Q: The target is a DUF2493 domain-containing protein from Actinomycetes, with this sequence: MIPESFSHVVLVTGSRSWNDEKSMRETFNDAWRDWGPKNVTRPVLISGHCAEGADAMAERLWRAAGFGIRTFPAAWSAHGKRAGFQRNQEMVDAAQVFRGAGAQVLCTAFLDLCRKPGCPQRGREQLMPHTPGHFSHGAIHCRARARAAGIMTTNVIHPF

The starting minibinder is: SAELAIKKFFFHSEQLILLVKDFIDRIKNGDITPLEFRFDIQDIINLIRGIERAINHYKEELQ

Predicted complex (target, then binder):
């Protein structure tokens, strides 16, 4: 089996409440600028296929642009909480296959700071020292798996 | 709102100061790998871009 060849891969992760489309567009534009727009001949988005938030927004923007999308929905009924973590690892593994075939890969993380007292989901991976709260554990996990694989990450933080 | 933009500006600025202090300390102590160095530089760049976005948001609110 010969893996499909892409020039560039964006691995998106982020909040299910992400609603800042302008920042997302700017983030993708920054990636194109950094890569050189002429060089981005076969881009693909890797997405967790959440019905709302960063995944849904990114998929809509990429579909509107006519770019490729590869989705990785979580098997919630089969694996419960682990479904999201397993899906995140599958996304990173897919990105690494494309990178091995020659693609440049960037993880883009769209992160809402948790504002709710006593939030039961306490993913407190240290994104930066002294962050005054925590971010979604699922998005932080995906970002952490990408970094463990040596994938560069760009972060967009909504602190409220 | 313009108040939200100001809050974003201060958040990113404070995080940048703290990260740079920690980064410099780790370099001085020899407690940083080449990969960690690259990731820290990227996190610094991301915070600078966050400050820029906050400034642009503020300018838009003043129009």
């Amino acid at each position: 089996m010969i893996p499909e060849s892409f020039s560039h891969v964006v691995l998106v992760t982020g909040s299910r409440s992400w609603n800042d489309e302008k920042s997302m567009r700017e983030t993708f534009n920054d990636a194109w600028r950094d890569w050189g727009p002429k060089n981005v001949t076969r881009p693909v988005l890797i997405s967790g296929h959440c019905a709302e938030g960063a995944d849904a927004m990114a998929e809509r923007l990429w579909r509107a642009a006519g770019f490729g999308i590869r989705t990785f929905p979580a098997a919630w009924s089969a694996h419960g909480k682990r479904a999201g973590f397993q899906r995140n690892q599958e996304m990173v593994d897919a990105a690494q296959v494309f990178r091995g075939a020659g693609a440049q890969v960037l993880c883009t993380a769209f992160l809402d700071l948790c504002r709710k007292p006593g939030c039961p989901q306490r993913g407190r991976e240290q994104l930066m020292p002294h962050t005054p709260g925590h971010f979604s554990h699922g998005a932080i996990h995906c970002r952490a798996r990408a970094r463990a694989a040596g994938i560069m990450t760009t972060n967009v933080i909504h602190p409220f | 709102s313009a108040e939200l933009a100001i809050k974003k500006f201060f958040f990113h600025s404070e995080q940048l100061i703290l990260l740079v202090k920690d980064f410099i300390d780790r370099i001085k102590n020899g407690d940083i790998t080449p990969l960690e160095f690259r990731f820290d530089i990227q996190d610094i760049i991301n915070l600078i871009r966050g400050i820029e976005r906050a400034i642009n948001h503020y300018k838009e609110e003043l129009q």

Where does it sit?

A: Binder helix 1 lies against the target's M128–P132 loop and its tail, around P159 and F160. Helix 2 crosses the target's T153–N155 strand and reaches charged residues on nearby helices. Every structure here is a computed model of the pair, and every outcome a prediction drawn from it, not a measurement. Each mutant is compared with the template, the best design so far.

Q: What does Q15W+F39R do?

A: It is predicted to diminish binding sharply. Binder Q15, in helix 1, hydrogen-bonds to target T131, while F39, in helix 2, rests against target R147 and G150. The mutant cannot be placed reliably. Tryptophan may crowd the loop, or arginine may repel R147.

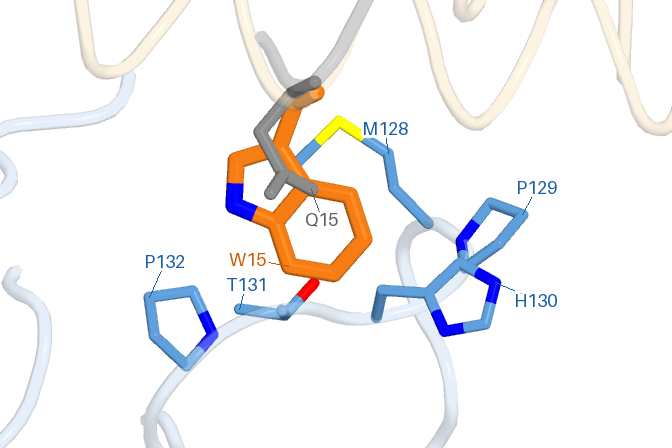
Q15W overlaid on the template's pose near target M128–P132, with the old side chain gray, the new one orange and target residues blue. Here and below, any dashes link polar atoms that lie close in one sampled model; the discussion ignores those that don't recur across predictions.

Q: And R49Y+E60F, in helix 2?

A: This mutant is far less likely to bind, by the model. Binder R49 and E60 form salt bridges with target D34 and K22, respectively, and uncharged rings presumably cannot replace that pairing.

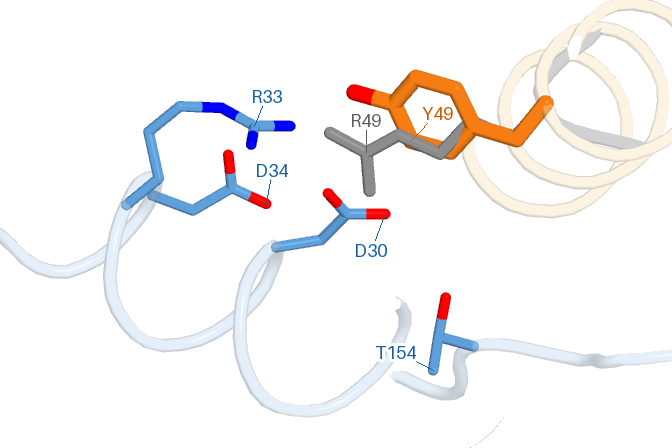
R49Y overlaid near target D30, R33, D34 and T154.

Q: How about Q15M+Q42N+N46S?

A: The model makes binding much less likely. Methionine cannot reproduce glutamine's hydrogen bond to target T131. The other mutations shorten helix 2 side chains that reach target M152–N155. Any of these could contribute.

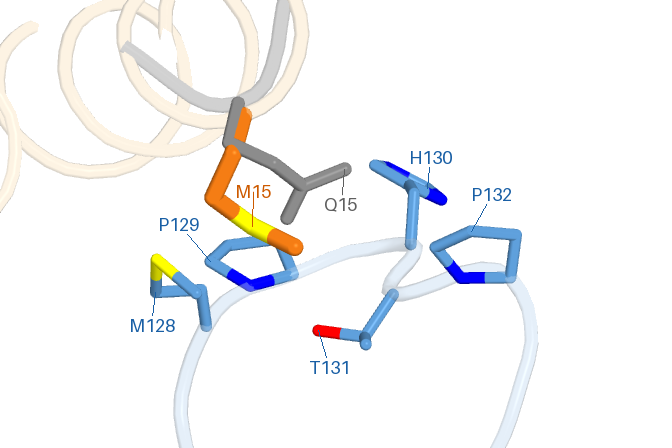
Q15M overlaid near target M128–P132.

Q: What comes of K7Q+D43L+E60R?

A: Predicted binding diminishes steeply. In the template, K7 touches target F160, and D43, in helix 2, pairs with target R143 and R147. Leucine offers those arginines no charge, and binder R60 would put a positive charge near target K22.

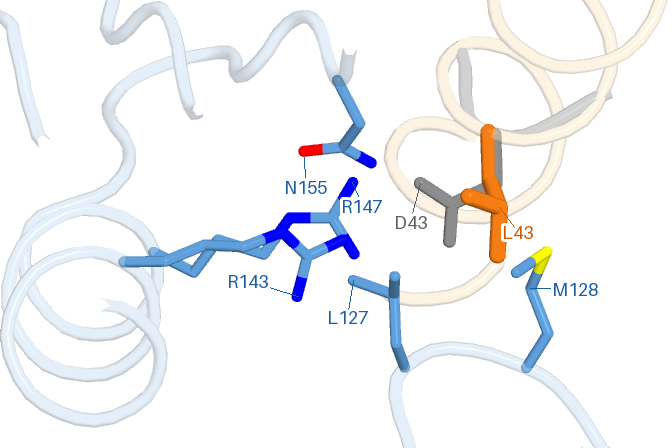
D43L overlaid near target R143, R147 and N155.

Q: And F11W+F39W?

A: It is less likely to bind, by the model. Binder F11, in helix 1, nestles among target L113, P132, I157 and P159, and binder F39 lies against target R147. Larger rings may fit poorly, though there is no dependable pose to show it.

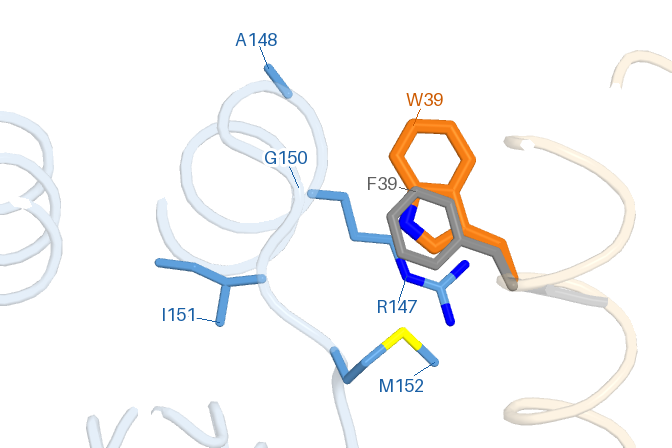
F39W overlaid near target R147, G150 and M152.

Q: What about L4K+G50Q?

A: The pair is predicted to boost binding and becomes the template. Position 4, in helix 1, loses its packing against target F160. In helix 2, Q50 brushes target N155 and V156, where glycine has no lasting contact. Binder N46 shifts its hydrogen bond from the target backbone at T153 to N155, while binder D43 loses its bond to N155. These small changes hardly explain the gain; replacing glycine may also steady the helix.

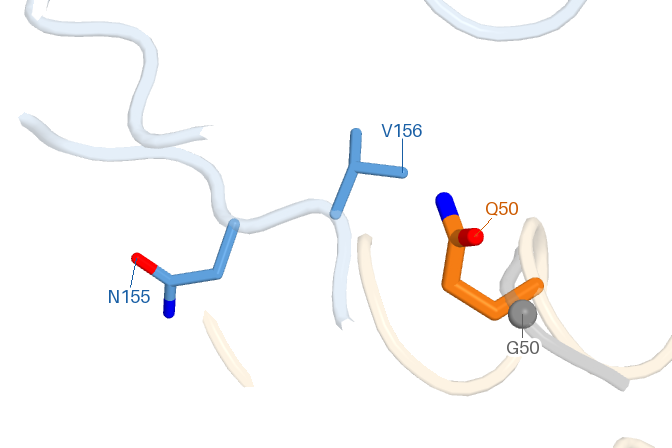
G50Q beside target N155 and V156.

Q: How does Q15E+L19V+Q50V fare?

A: By the model, it is far less likely to bind. Glutamate brings a charge beside target T131, and the valines shorten side chains reaching target P129 and the strand. Valine also suits helices poorly, so several causes are plausible.

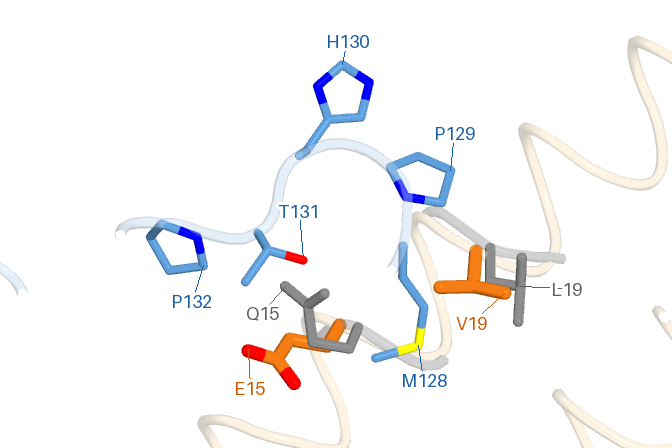
Q15E+L19V overlaid near target M128–P132.

Q: And L19K+Q42M+D43Y?

A: It is predicted to diminish binding greatly. Binder Q42 only grazes the strand, so suspicion falls on the others: lysine replaces a nonpolar contact with target P129, and tyrosine removes the salt bridge to target R147.

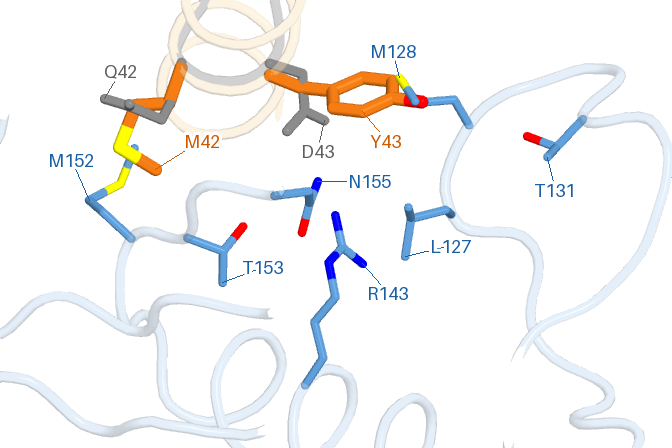
D43Y+Q42M overlaid near target M128, R143, M152 and N155.

Q: What does R49H+R53E do?

A: Binding becomes much less likely, by the model. On helix 2, R49 pairs with target D34, and R53 with target E26 and D30. Histidine is shorter and mostly neutral, and this acidic patch probably repels glutamate.

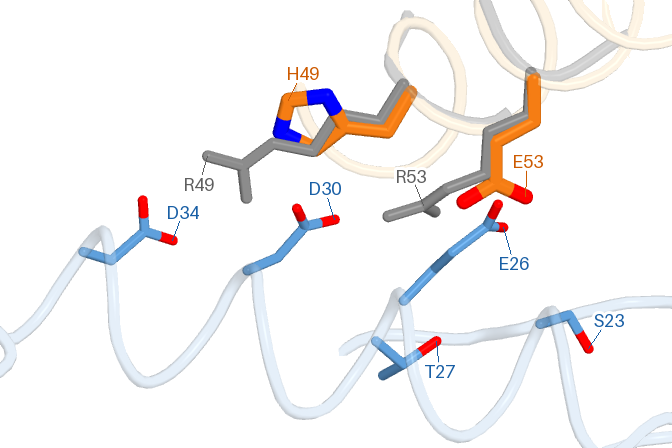
R49H+R53E overlaid near target E26, D30 and D34.

Q: How about D43L+L47M+R53N?

A: Predicted binding is heavily diminished. The mutations remove the charges that pair with target R147, E26 and D30, and alter the leucine resting on target M128. The lost salt bridges are a likely cause, though none is isolated.

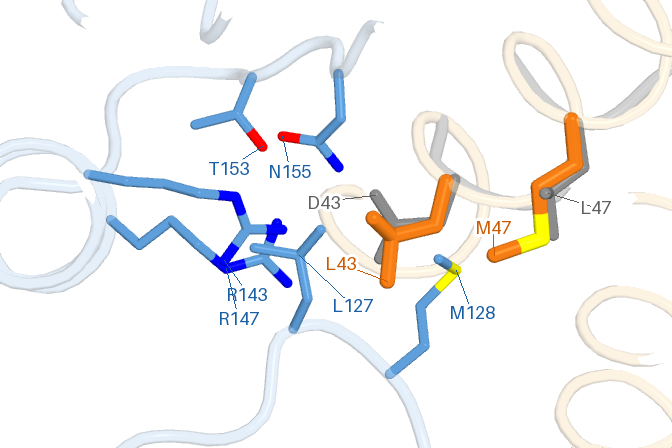
D43L+L47M overlaid near target M128, R143 and R147.

Q: And Q15L+L35Q+N56R?

A: This mutant is more likely to bind, by the model, and all three mutations carry forward. Binder L15 trades the hydrogen bond to target T131 for light contacts along that loop. In helix 2, position 35 swaps packing against target G150 for a hydrogen bond to the target's R147 backbone. Binder R56 forms a salt bridge with target E26, where asparagine has no steady partner. Extra positive charge plausibly suits the acidic patch, but the credit may be shared.

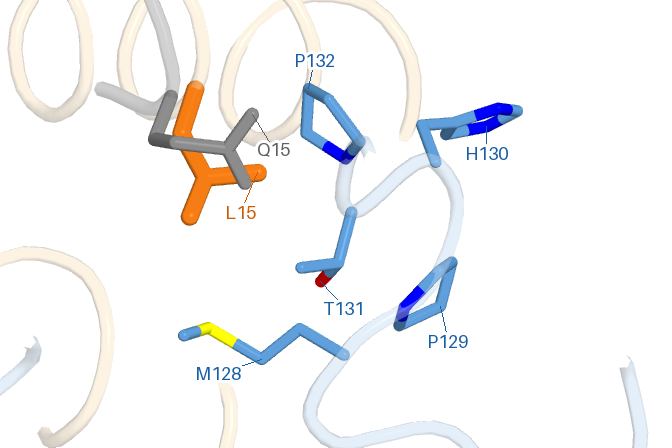
Q15L beside target M128–P132.

Q: What comes of L19N+D40Y+N46S?

A: It is predicted to boost binding and takes over as the template. Binder N19 keeps leucine's contact with target M128 and adds a hydrogen bond to the P129 backbone. Nearby, binder L15 and D22 engage target H130. Binder S46 preserves the hydrogen bonds to target T154 and the N155 backbone, so serine can serve here despite the result for Q15M+Q42N+N46S. Binder Y40 gives up a faint contact with target R147, and binder Q35 loses its bond to that residue.

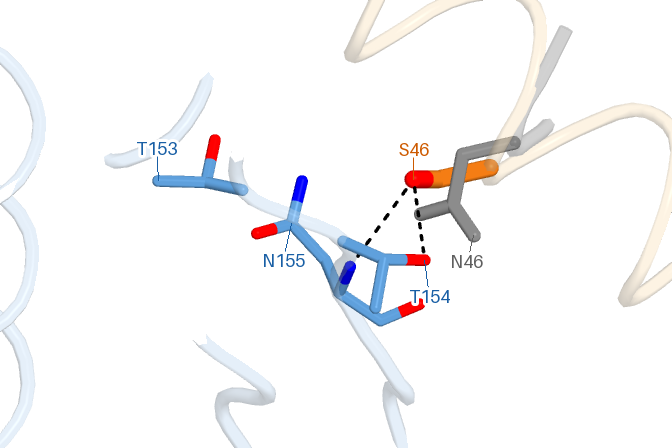
N46S beside target T153, T154 and N155.

Q: What about D22K+D43E+S46F?

A: The model rates it far less likely to bind. Lysine replaces the aspartate bonded to target H130, and phenylalanine puts bulk where serine bonds to the strand. Glutamate keeps the charge facing target R143 and R147 but may be too long. With no trustworthy pose, the cause stays open.

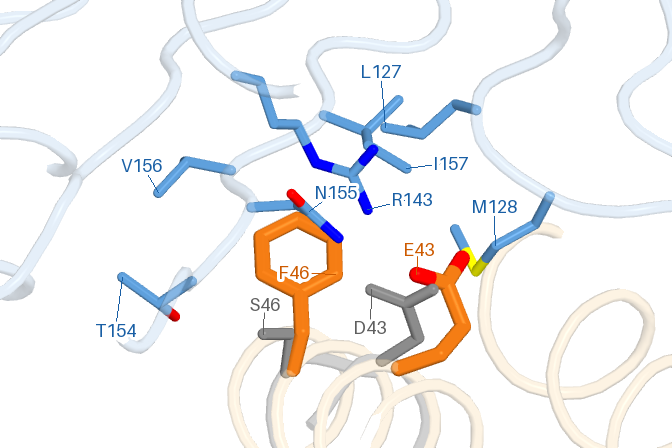
D43E+S46F overlaid near target R143, T154 and N155.

Q: And K4L+L18D+N19L, in helix 1?

A: It is predicted to diminish binding. Position 4 touches target F160 either way. Binder D18 only skims target H130, against which leucine packs, and binder L19 loses the hydrogen bond to target P129. Binder L15's packing and D22's hydrogen bond with H130 also go, suggesting a looser hold on the loop.

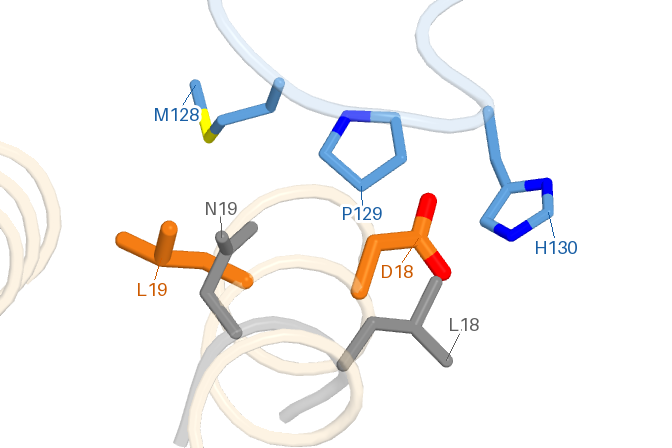
L18D+N19L beside target M128, P129 and H130.

Q: How does H12F+E14K fare?

A: Predicted binding is about unchanged, so the template stays. In helix 1, F12 exchanges histidine's hydrogen bond to the target's I157 backbone for packing against I157 and P159, while some packing elsewhere is lost. These effects may cancel. Position 14 has no lasting target contact before or after.

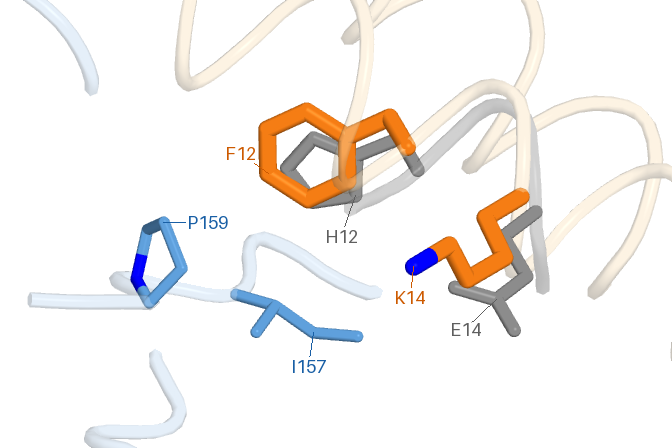
H12F+E14K with target I157 and P159.

Q: What does E14K+D22E do?

A: The mutant is less likely to bind, by the model. Binder E22 lies against target P129 instead of bonding to H130, and binder L15 loses its H130 contact too. Since E14K also appears in the neutral mutant, the longer acid is the likelier cause.

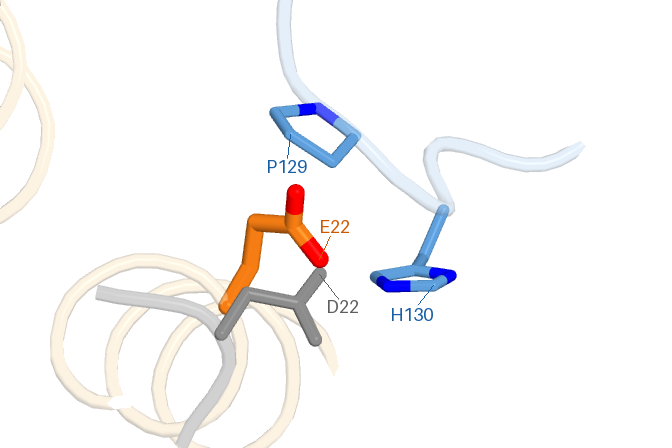
D22E beside target P129 and H130.

Q: And L15E+N19A+I24L?

A: It is predicted to diminish binding severely. Glutamate puts a charge where leucine meets target M128 and H130, and alanine cannot keep the hydrogen bond to target P129. Binder I24, also in helix 1, has no steady target contact, so the other two seem more important.

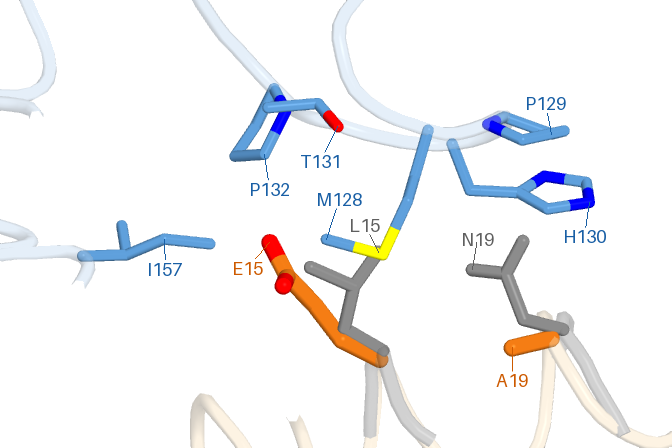
L15E+N19A overlaid near target M128–P132 and I157.

Q: Which design comes out best?

A: The one carrying L4K+Q15L+L19N+L35Q+D40Y+N46S+G50Q+N56R. By the model, it is far more likely to bind than the start, and its interface is confidently predicted. Its sequence is: SAEKAIKKFFFHSELLILNVKDFIDRIKNGDITPQEFRFYIQDIISLIRQIERAIRHYKEELQ

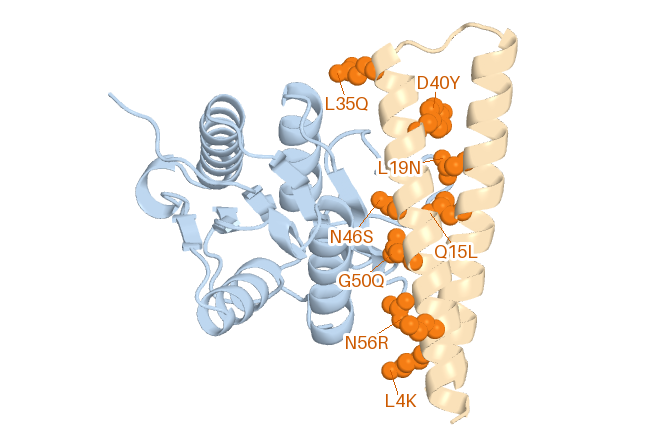
The final complex, with the target pale blue, the binder pale orange and side chains that differ from the start as orange spheres.

Q: What does this target want from a binder?

A: On helix 1, the predictions favor phenylalanine at 11 for the target's nonpolar patch, leucines at 15 and 18 against its loop, and short polar N19 and D22 bonding to target P129 and H130.

On helix 2, they favor F39 and L47 for packing, and polar Q42, S46 and Q50 for hydrogen bonds along the target strand. Charges should be complementary: D43 for target R143 and R147, arginines at 49, 53 and 56 for target D34, D30 and E26, and E60 for target K22.

They disfavor removing or reversing those charges, placing acids at 15 or 18, lengthening D22, and putting bulkier rings at 11, 15, 39 or 46. Because the mutations come in groups, each preference remains an inference.